# Designing a nanobody against the toxin RelE

The target is the bacterial addiction module toxin RelE: MSPRLFKTKRFSMQVGKAWIDDDELREAFTEMLNGQGDNLGGGVWKKRLNANRHRSIVLAKGGHYWIYQFLYAKKDQSNISPRQLADLRKLAKTYGGLTEMEIQRLLDMKEFVEIPHE

The starting nanobody, numbered sequentially along its chain, is: QVQLQESGGGLVQAGGSLRLSCAASGHTVSPIGTGWFRQAPGKEREFVGAIDWLDDSTSYADSVKDRFTISRDNAKNTVYLEMNNLKPEDTAVYYCAAVVYLAFDLNRPEVYLYWGQGTQVTVSS

Co-folded model of the target and the binder:
């Protein structure tokens, strides 16, 4: 089952303000699939960006869907809080329950944007 | 799938109060946000207010600000809309709706994947 990678509208605005493009996000995702990310359990992953080394991205994985959730800078928070992690795990479980029709609706509304990868 | 059930609607005199409840069930998908909308006859559905479950932040339409309050049960399955100082203009069918992703704008009805069937609130003068 091939993974599908998305970003939310909120995440898209965060990375746009930071000038982080889809190529950097695709690279980070590929490195995560190759074991170079932090698996926090319950479908929650984080990784430090290569070209933006003071920033980390957080993803929620549900089934074969991977969704970039938010971006944080080390100076603003040292790590994901226990409450954030619990909430992100619920979100990952929710994403694993989404049907293809529900995913398409989120794409049509532009609340999700798919990041093509190979 | 999320099933939503509103309750607490009814007839009330102007200046009165009501509390609406929105209970979520069908626990294979958990909401992360709840919005309240209302629709009067012949009008478009309008945003009333919303609560983000991740940080409990709330937002309200200007027309209900300072009169309506949204809160969430600590058990995380029920959201309330406290309506105070009700006016005849508040007469409408009230809907709760749920979002299951981290949406940018909770005031837009199109971001909500699941909707309740609505409860009538009637405010007499």
């Amino acid at each position: 089952m091939s993974p599908r990678l998305f970003k939310t509208k909120r995440f898209s605005m965060q990375v746009g303000k930071a000038w982080i493009d889809d190529d950097e996000l695709r690279e980070a995702f590929t490195e995560m699939l190759n074991g170079q990310g932090d698996n926090l359990g319950g479908g929650v992953w984080k990784k430090r960006l290569n070209a933006n080394r003071h920033r980390s991205i957080v993803l929620a994985k549900g089934g074969h869907y991977w969704i970039y959730q938010f971006l944080y800078a080390k100076k603003d928070q040292s790590n994901i809080s226990p409450r954030q992690l619990a909430d992100l795990r619920k979100l990952a479980k929710t994403y694993g329950g989404l049907t293809e029709m529900e995913i398409q609706r989120l794409l049509d509304m532009k609340e999700f944007v798919e990041i093509p990868h190979e | 799938q999320v099933q939503l059930q509103e309750s607490g609607g009814g007839l009330v005199q102007a200046g009165g109060s009501l509390r609406l409840s929105c209970a979520a069930s069908g626990h294979t998908v958990s909401p992360i946000g709840t919005g309240w909308f209302r629709q009067a006859p012949g009008k478009e559905r309008e945003f009333v207010g919303a609560i983000d479950w991740l940080d409990d932040s709330t937002s309200y339409a200007d027309s209900v600000k300072d009169r309506f309050t949204i809160s969430r049960d600590n058990a995380k399955n029920t959201v309330y809309l406290e309506m105070n100082n009700l006016k005849p203009e508040d007469t409408a069918v009230y809907y709760c709706a749920a979002v299951v992703y981290l949406a940018f704008d909770l005031n837009r009805p199109e971001v909500y994947l699941y909707w309740g069937q609505g409860t009538q609130v009637t405010v007499s003068s």

All structures and outcomes here are computed predictions, and none has been confirmed by experiment.

## The CDR3 loop

What does Y101→K do in the binder's CDR3? Predicted affinity is lower. Neither version settles into a reliable pose, so contacts cannot explain the drop, and the starting design remains the current lead.

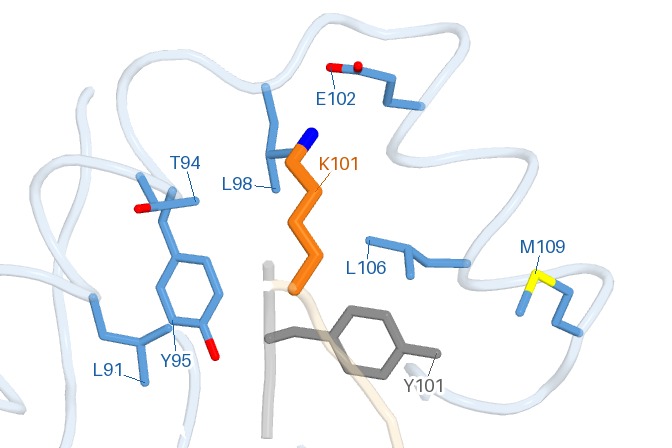
Y101→K near target Y95, L98 and L106, with the old side chain gray, the new one orange and target residues blue. In every panel, a dashed line is a polar contact in that particular model; only those that persist from model to model count as bonds in the text.

How does L102→D fare, one position along? The modelled interaction gets stronger, and this becomes the current lead. A defined pose emerges, with the aspartate lying against target R10 and forming a salt bridge. That charge pairing, which leucine cannot offer, probably helps anchor the loop.

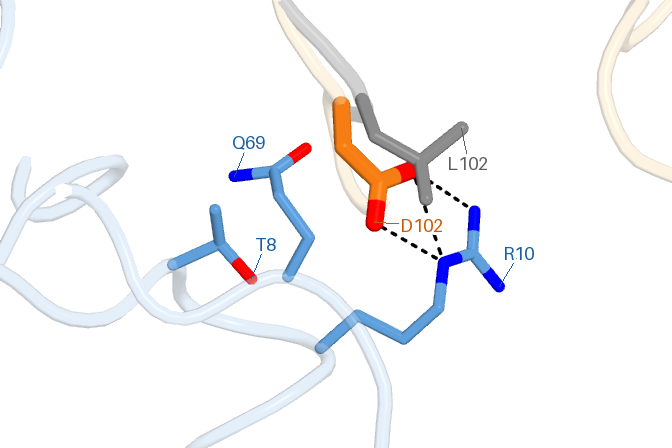
L102→D with target T8, R10 and Q69.

## CDR1 and the far end of CDR3

What happens with V29→L in CDR1? Predicted affinity hardly moves, so valine stays. Both side chains rest on target T94, and the extra carbon finds no new partner.

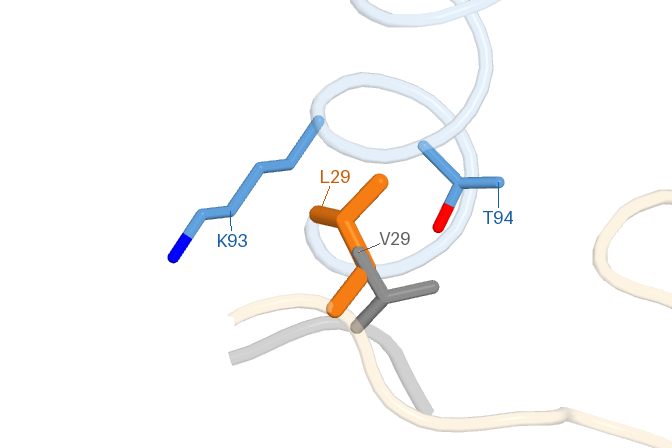
V29→L with target K93 and T94.

And T28→I, next door? The modelled interaction is about the same, and the mutation is dropped. Threonine only brushes target K93, whereas isoleucine sits against T94 and G97. Losses elsewhere may cancel that gain: binder Y101 leaves target Y95, and binder F104 loses its backbone hydrogen bond to target E111.

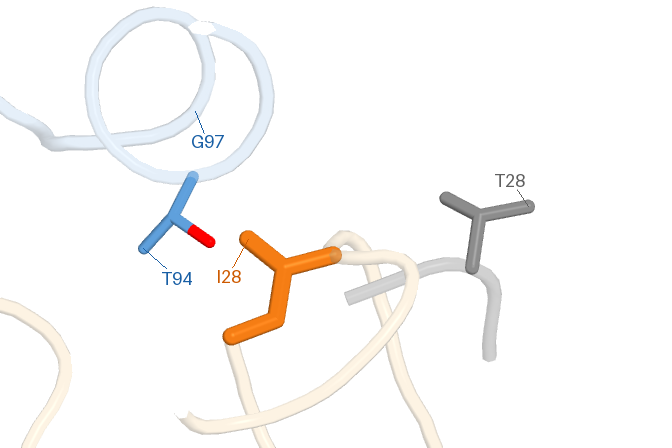
T28→I with target T94 and G97, the old binder laid onto the new pose.

What comes of pairing S30→D in CDR1 with L113→F in CDR3? Predicted affinity is higher, and both enter the current lead. Position 30 grazes target K90 and T94 before and after. At 113, leucine leans on target R105, while the broader phenylalanine also covers E102 and L106. That wider contact with the helix is a plausible explanation, though the trial cannot separate the mutations.

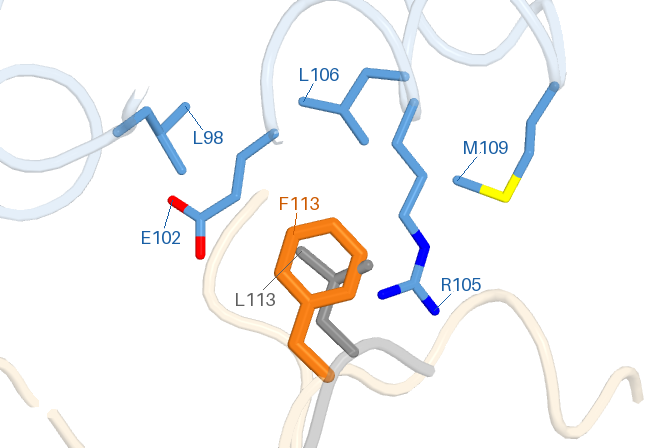
L113→F with target E102, R105 and L106.

## Across the three loops

What is the effect of D102→G in CDR3? The modelled interaction gets much weaker, so aspartate stays. Glycine only skims target Q69, Y95 and E111. The salt bridge to target R10 and the backbone hydrogen bond to Y95 disappear, as does binder A103's backbone bond to R10. The aspartate appears to hold its neighbour in place too.

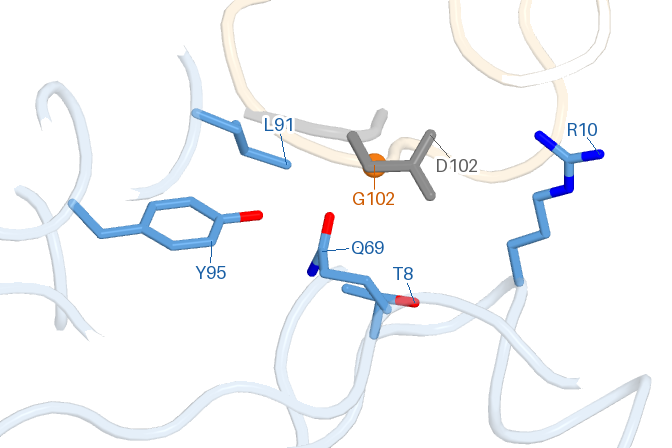
D102→G with target R10, Q69 and Y95.

How about D30→E in CDR1? Predicted affinity is essentially unchanged, and D30 is retained. Position 30 goes from a glancing contact to a backbone hydrogen bond with target T94. Perhaps offsetting this, binder R72 comes near the similarly positive target K90, and binder Y101 slips off target Y95.

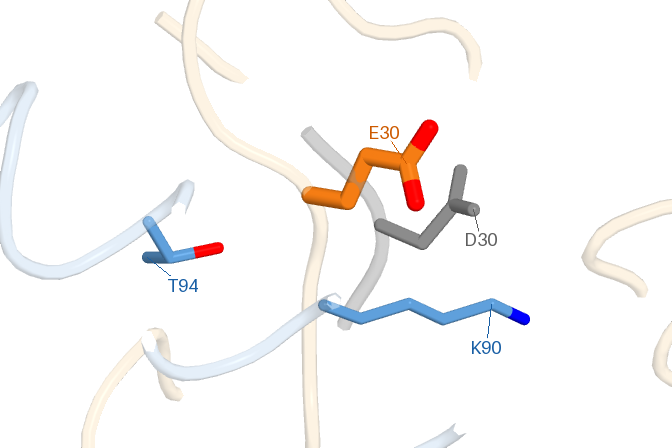
D30→E with target K90 and T94.

What do Y101→S and F113→W do together in CDR3? Predicted affinity is far lower, and neither is kept. The tyrosine lies against target Y95, L106 and E111; serine instead hydrogen-bonds to Y95 and E111 and touches F112. The pose shifts, with tryptophan landing on target K9 and M13, away from phenylalanine's helix. Binder V100 leaves target T94, and binder A103 and F104 lose backbone bonds. Either mutation could be responsible.

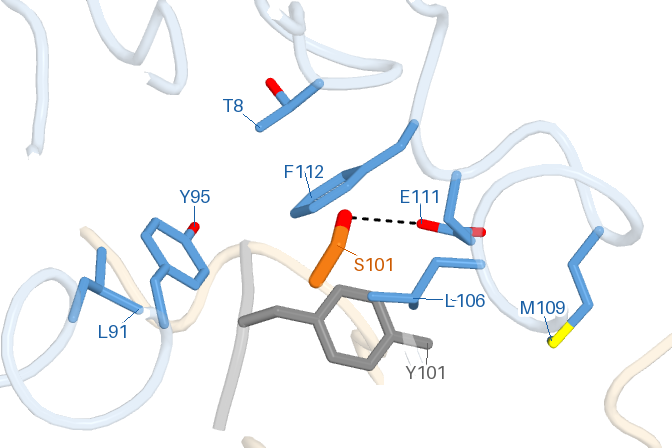
Y101→S with target Y95, L106, E111 and F112.

What follows from D30→S in CDR1 plus L54→E in CDR2? The modelled interaction weakens sharply, leaving the current lead in place. Serine still grazes target K90, but no longer T94. Leucine 54 rests on target D87, whereas glutamate makes only a faint contact with F70. Repulsion between the glutamate and D87 is a reasonable guess, although L54→E is not tested alone.

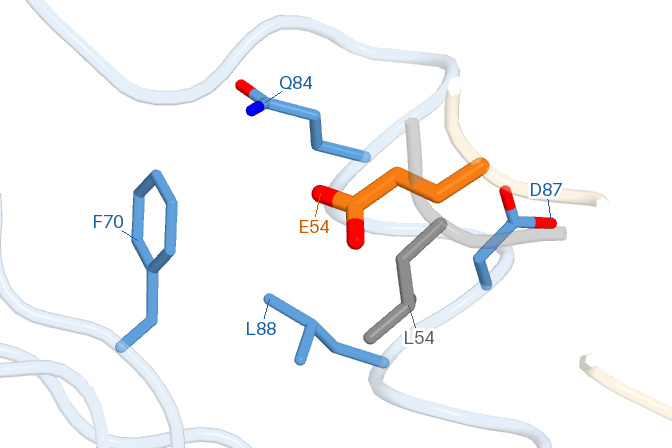
L54→E with target F70, Q84, D87 and L88.

Where do H27→W in CDR1 and A103→K in CDR3 take the design? To a much lower predicted affinity, so both are discarded. Position 27 has no lasting contact in either form. Alanine's backbone hydrogen bond to target R10 gives way to a passing touch from lysine, and binder F104 comes off R10 and M13. Binder L54 gains contact with target K90, and binder Y101 swaps packing on target Y95 for a backbone bond. A positive charge beside R10 is the likelier problem, but remains unproven.

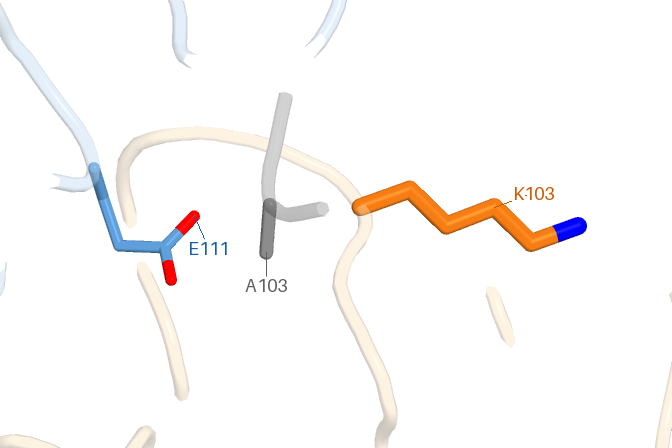
A103→K with target E111.

What if D30→W, L54→E and F113→L arrive together, one in each loop? The modelled interaction is far weaker, and none is carried forward. The mutations replace the residues touching target K90 and T94, D87, and the helix around R105. No reliable pose remains, so the loss cannot be assigned to any one site.

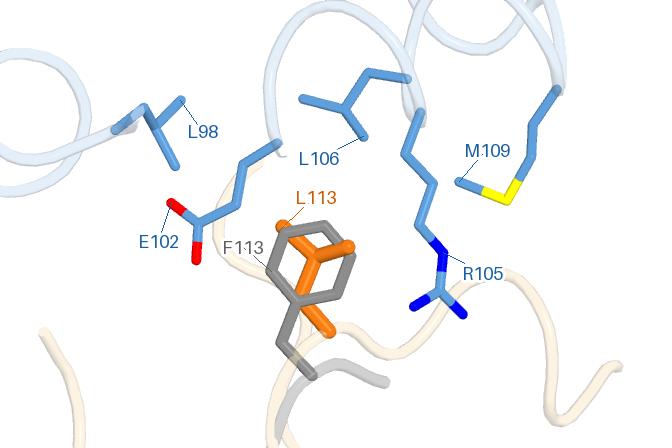
F113→L with target E102, R105, L106 and M109.

## Along CDR3, with a site in CDR2

How does the charge reversal E110→K play out in CDR3? Predicted affinity rises, making this the current lead. Both residues bond to target R105 through a backbone hydrogen bond, so local contacts do not explain the gain. A subtle repositioning may: binder D30 gains a salt bridge to target K93 and binder V100 reaches target L98, although binder F104 loses its backbone bond to target E111.

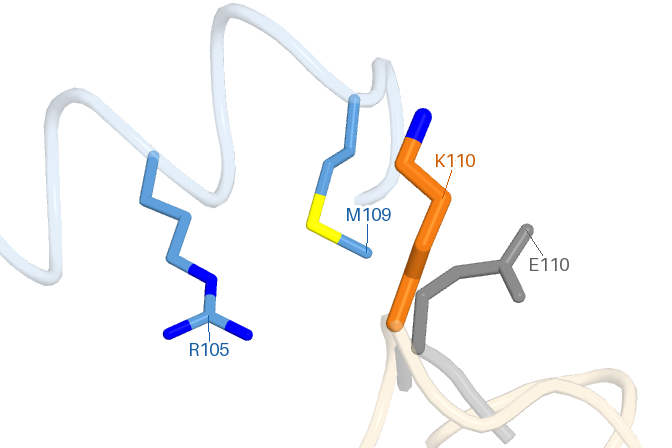
E110→K with target R105 and M109.

What about restoring the original CDR3 leucines with D102→L and F113→L? The modelled interaction gets much weaker, and both are rejected. Leucine 102 sits against target L91 but gives up the R10 salt bridge and the Y95 backbone bond. Leucine 113 touches target R105, L106 and M109 but misses E102, and binder D30 loses its bridge to target K93. The earlier single mutations at 102 suggest that losing the aspartate accounts for at least part of this.

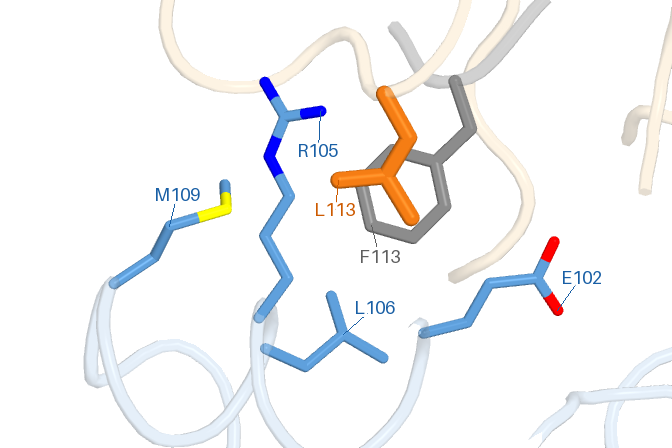
F113→L with target E102, R105, L106 and M109.

What results from D52→N in CDR2 with V100→I and F104→D in CDR3? The modelled interaction strengthens, and all three join the current lead. Position 52 stays out of steady contact. Position 100 keeps target L98 and trades T94 for E102, while 104 exchanges packing on target M13 for a salt bridge to R10. Binder D102 now also rests on target L91, binder L54 moves its backbone bond from target R83 to K90, and the D30 bridge to target K93 goes. More negative charge around R10 plausibly helps, but no mutation can take sole credit.

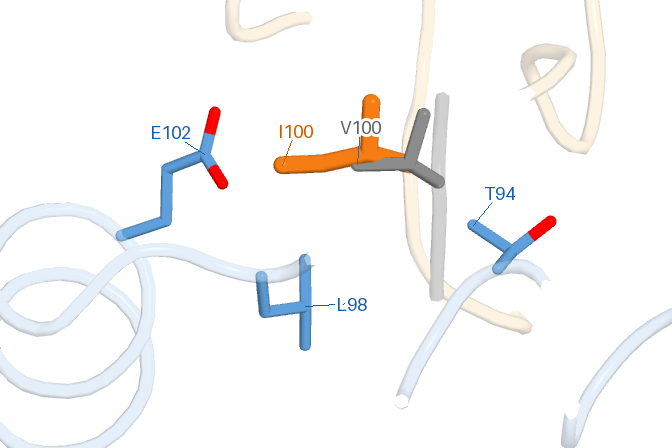
V100→I with target T94, L98 and E102.

What does D105→Y change in CDR3? Predicted affinity stays about level, so aspartate remains. Neither side chain contacts the target consistently, which probably explains why such different chemistry is tolerated.

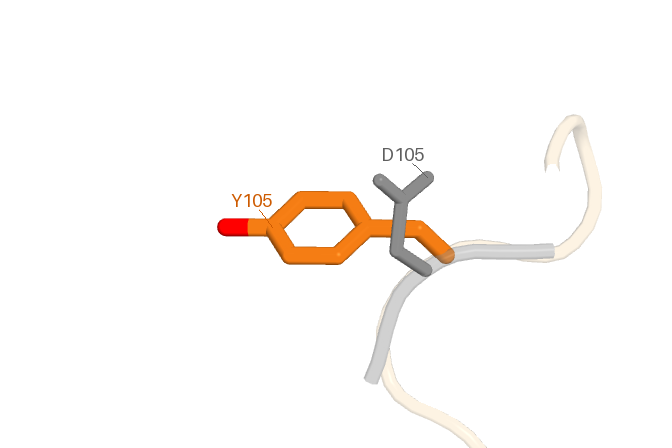
D105→Y, with no target residue close enough to be drawn.

How does Y101→K fare in this version of CDR3? Predicted affinity falls steeply, and tyrosine stays. Lysine forms a salt bridge with target E111 but abandons the ring's packing on Y95 and L106. A backbone bond to target R105 also passes from binder Y112 to F113. The charge pair seems a poor substitute for an aromatic ring on this partly hydrophobic surface.

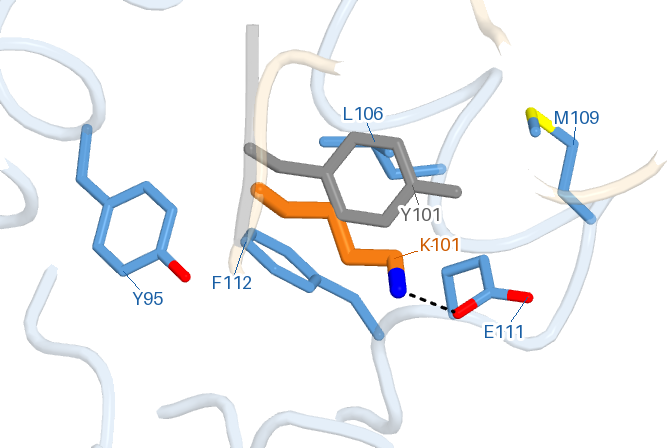
Y101→K with target Y95, L106 and E111.

## The whole interface

The best design carries S30→D, D52→N, V100→I, L102→D, F104→D, E110→K and L113→F. Its predicted affinity is far higher than the starting design's, and its interface is modelled with confidence.

Its sequence is: QVQLQESGGGLVQAGGSLRLSCAASGHTVDPIGTGWFRQAPGKEREFVGAINWLDDSTSYADSVKDRFTISRDNAKNTVYLEMNNLKPEDTAVYYCAAVIYDADDLNRPKVYFYWGQGTQVTVSS

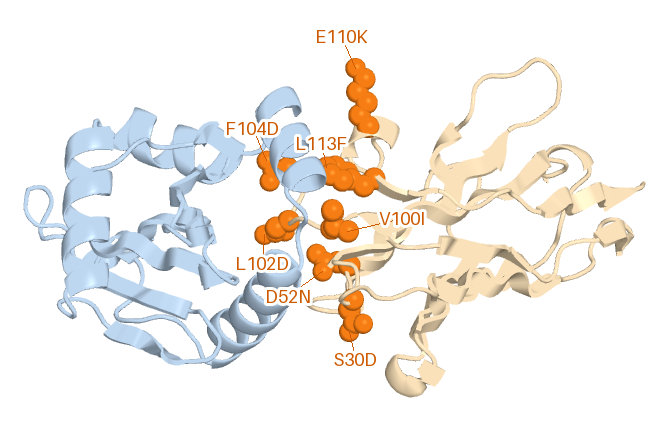
The final complex, with the target pale blue, the binder pale orange and side chains that differ from the start as orange spheres.

The predictions favor a binder that grips RelE mainly through CDR3. Target R10 wants acidic partners, with the clearest evidence for binder D102, joined by D104. The surface formed by target Y95, L106 and E111 suits the aromatic ring of binder Y101. Binder F113 spreads over the helix from target E102 to M109, flanked by I100 on target L98, Y112 bonding to target R105 and Y114 hydrogen-bonding to target E102. Lysine is preferred to glutamate at binder position 110, for less obvious reasons.

The other loops add support: binder V29, D30 and I32 gather around target T94, and binder L54 rests on target D87 and K90. The swaps tried at binder positions 28, 29 and 105 make little predicted difference.

The predictions argue most clearly against removing the binder's acid at 102 or putting lysine at 101. Serine at 101, glutamate at 54, lysine at 103 and tryptophan at 113 also look risky, though each appears only alongside other mutations.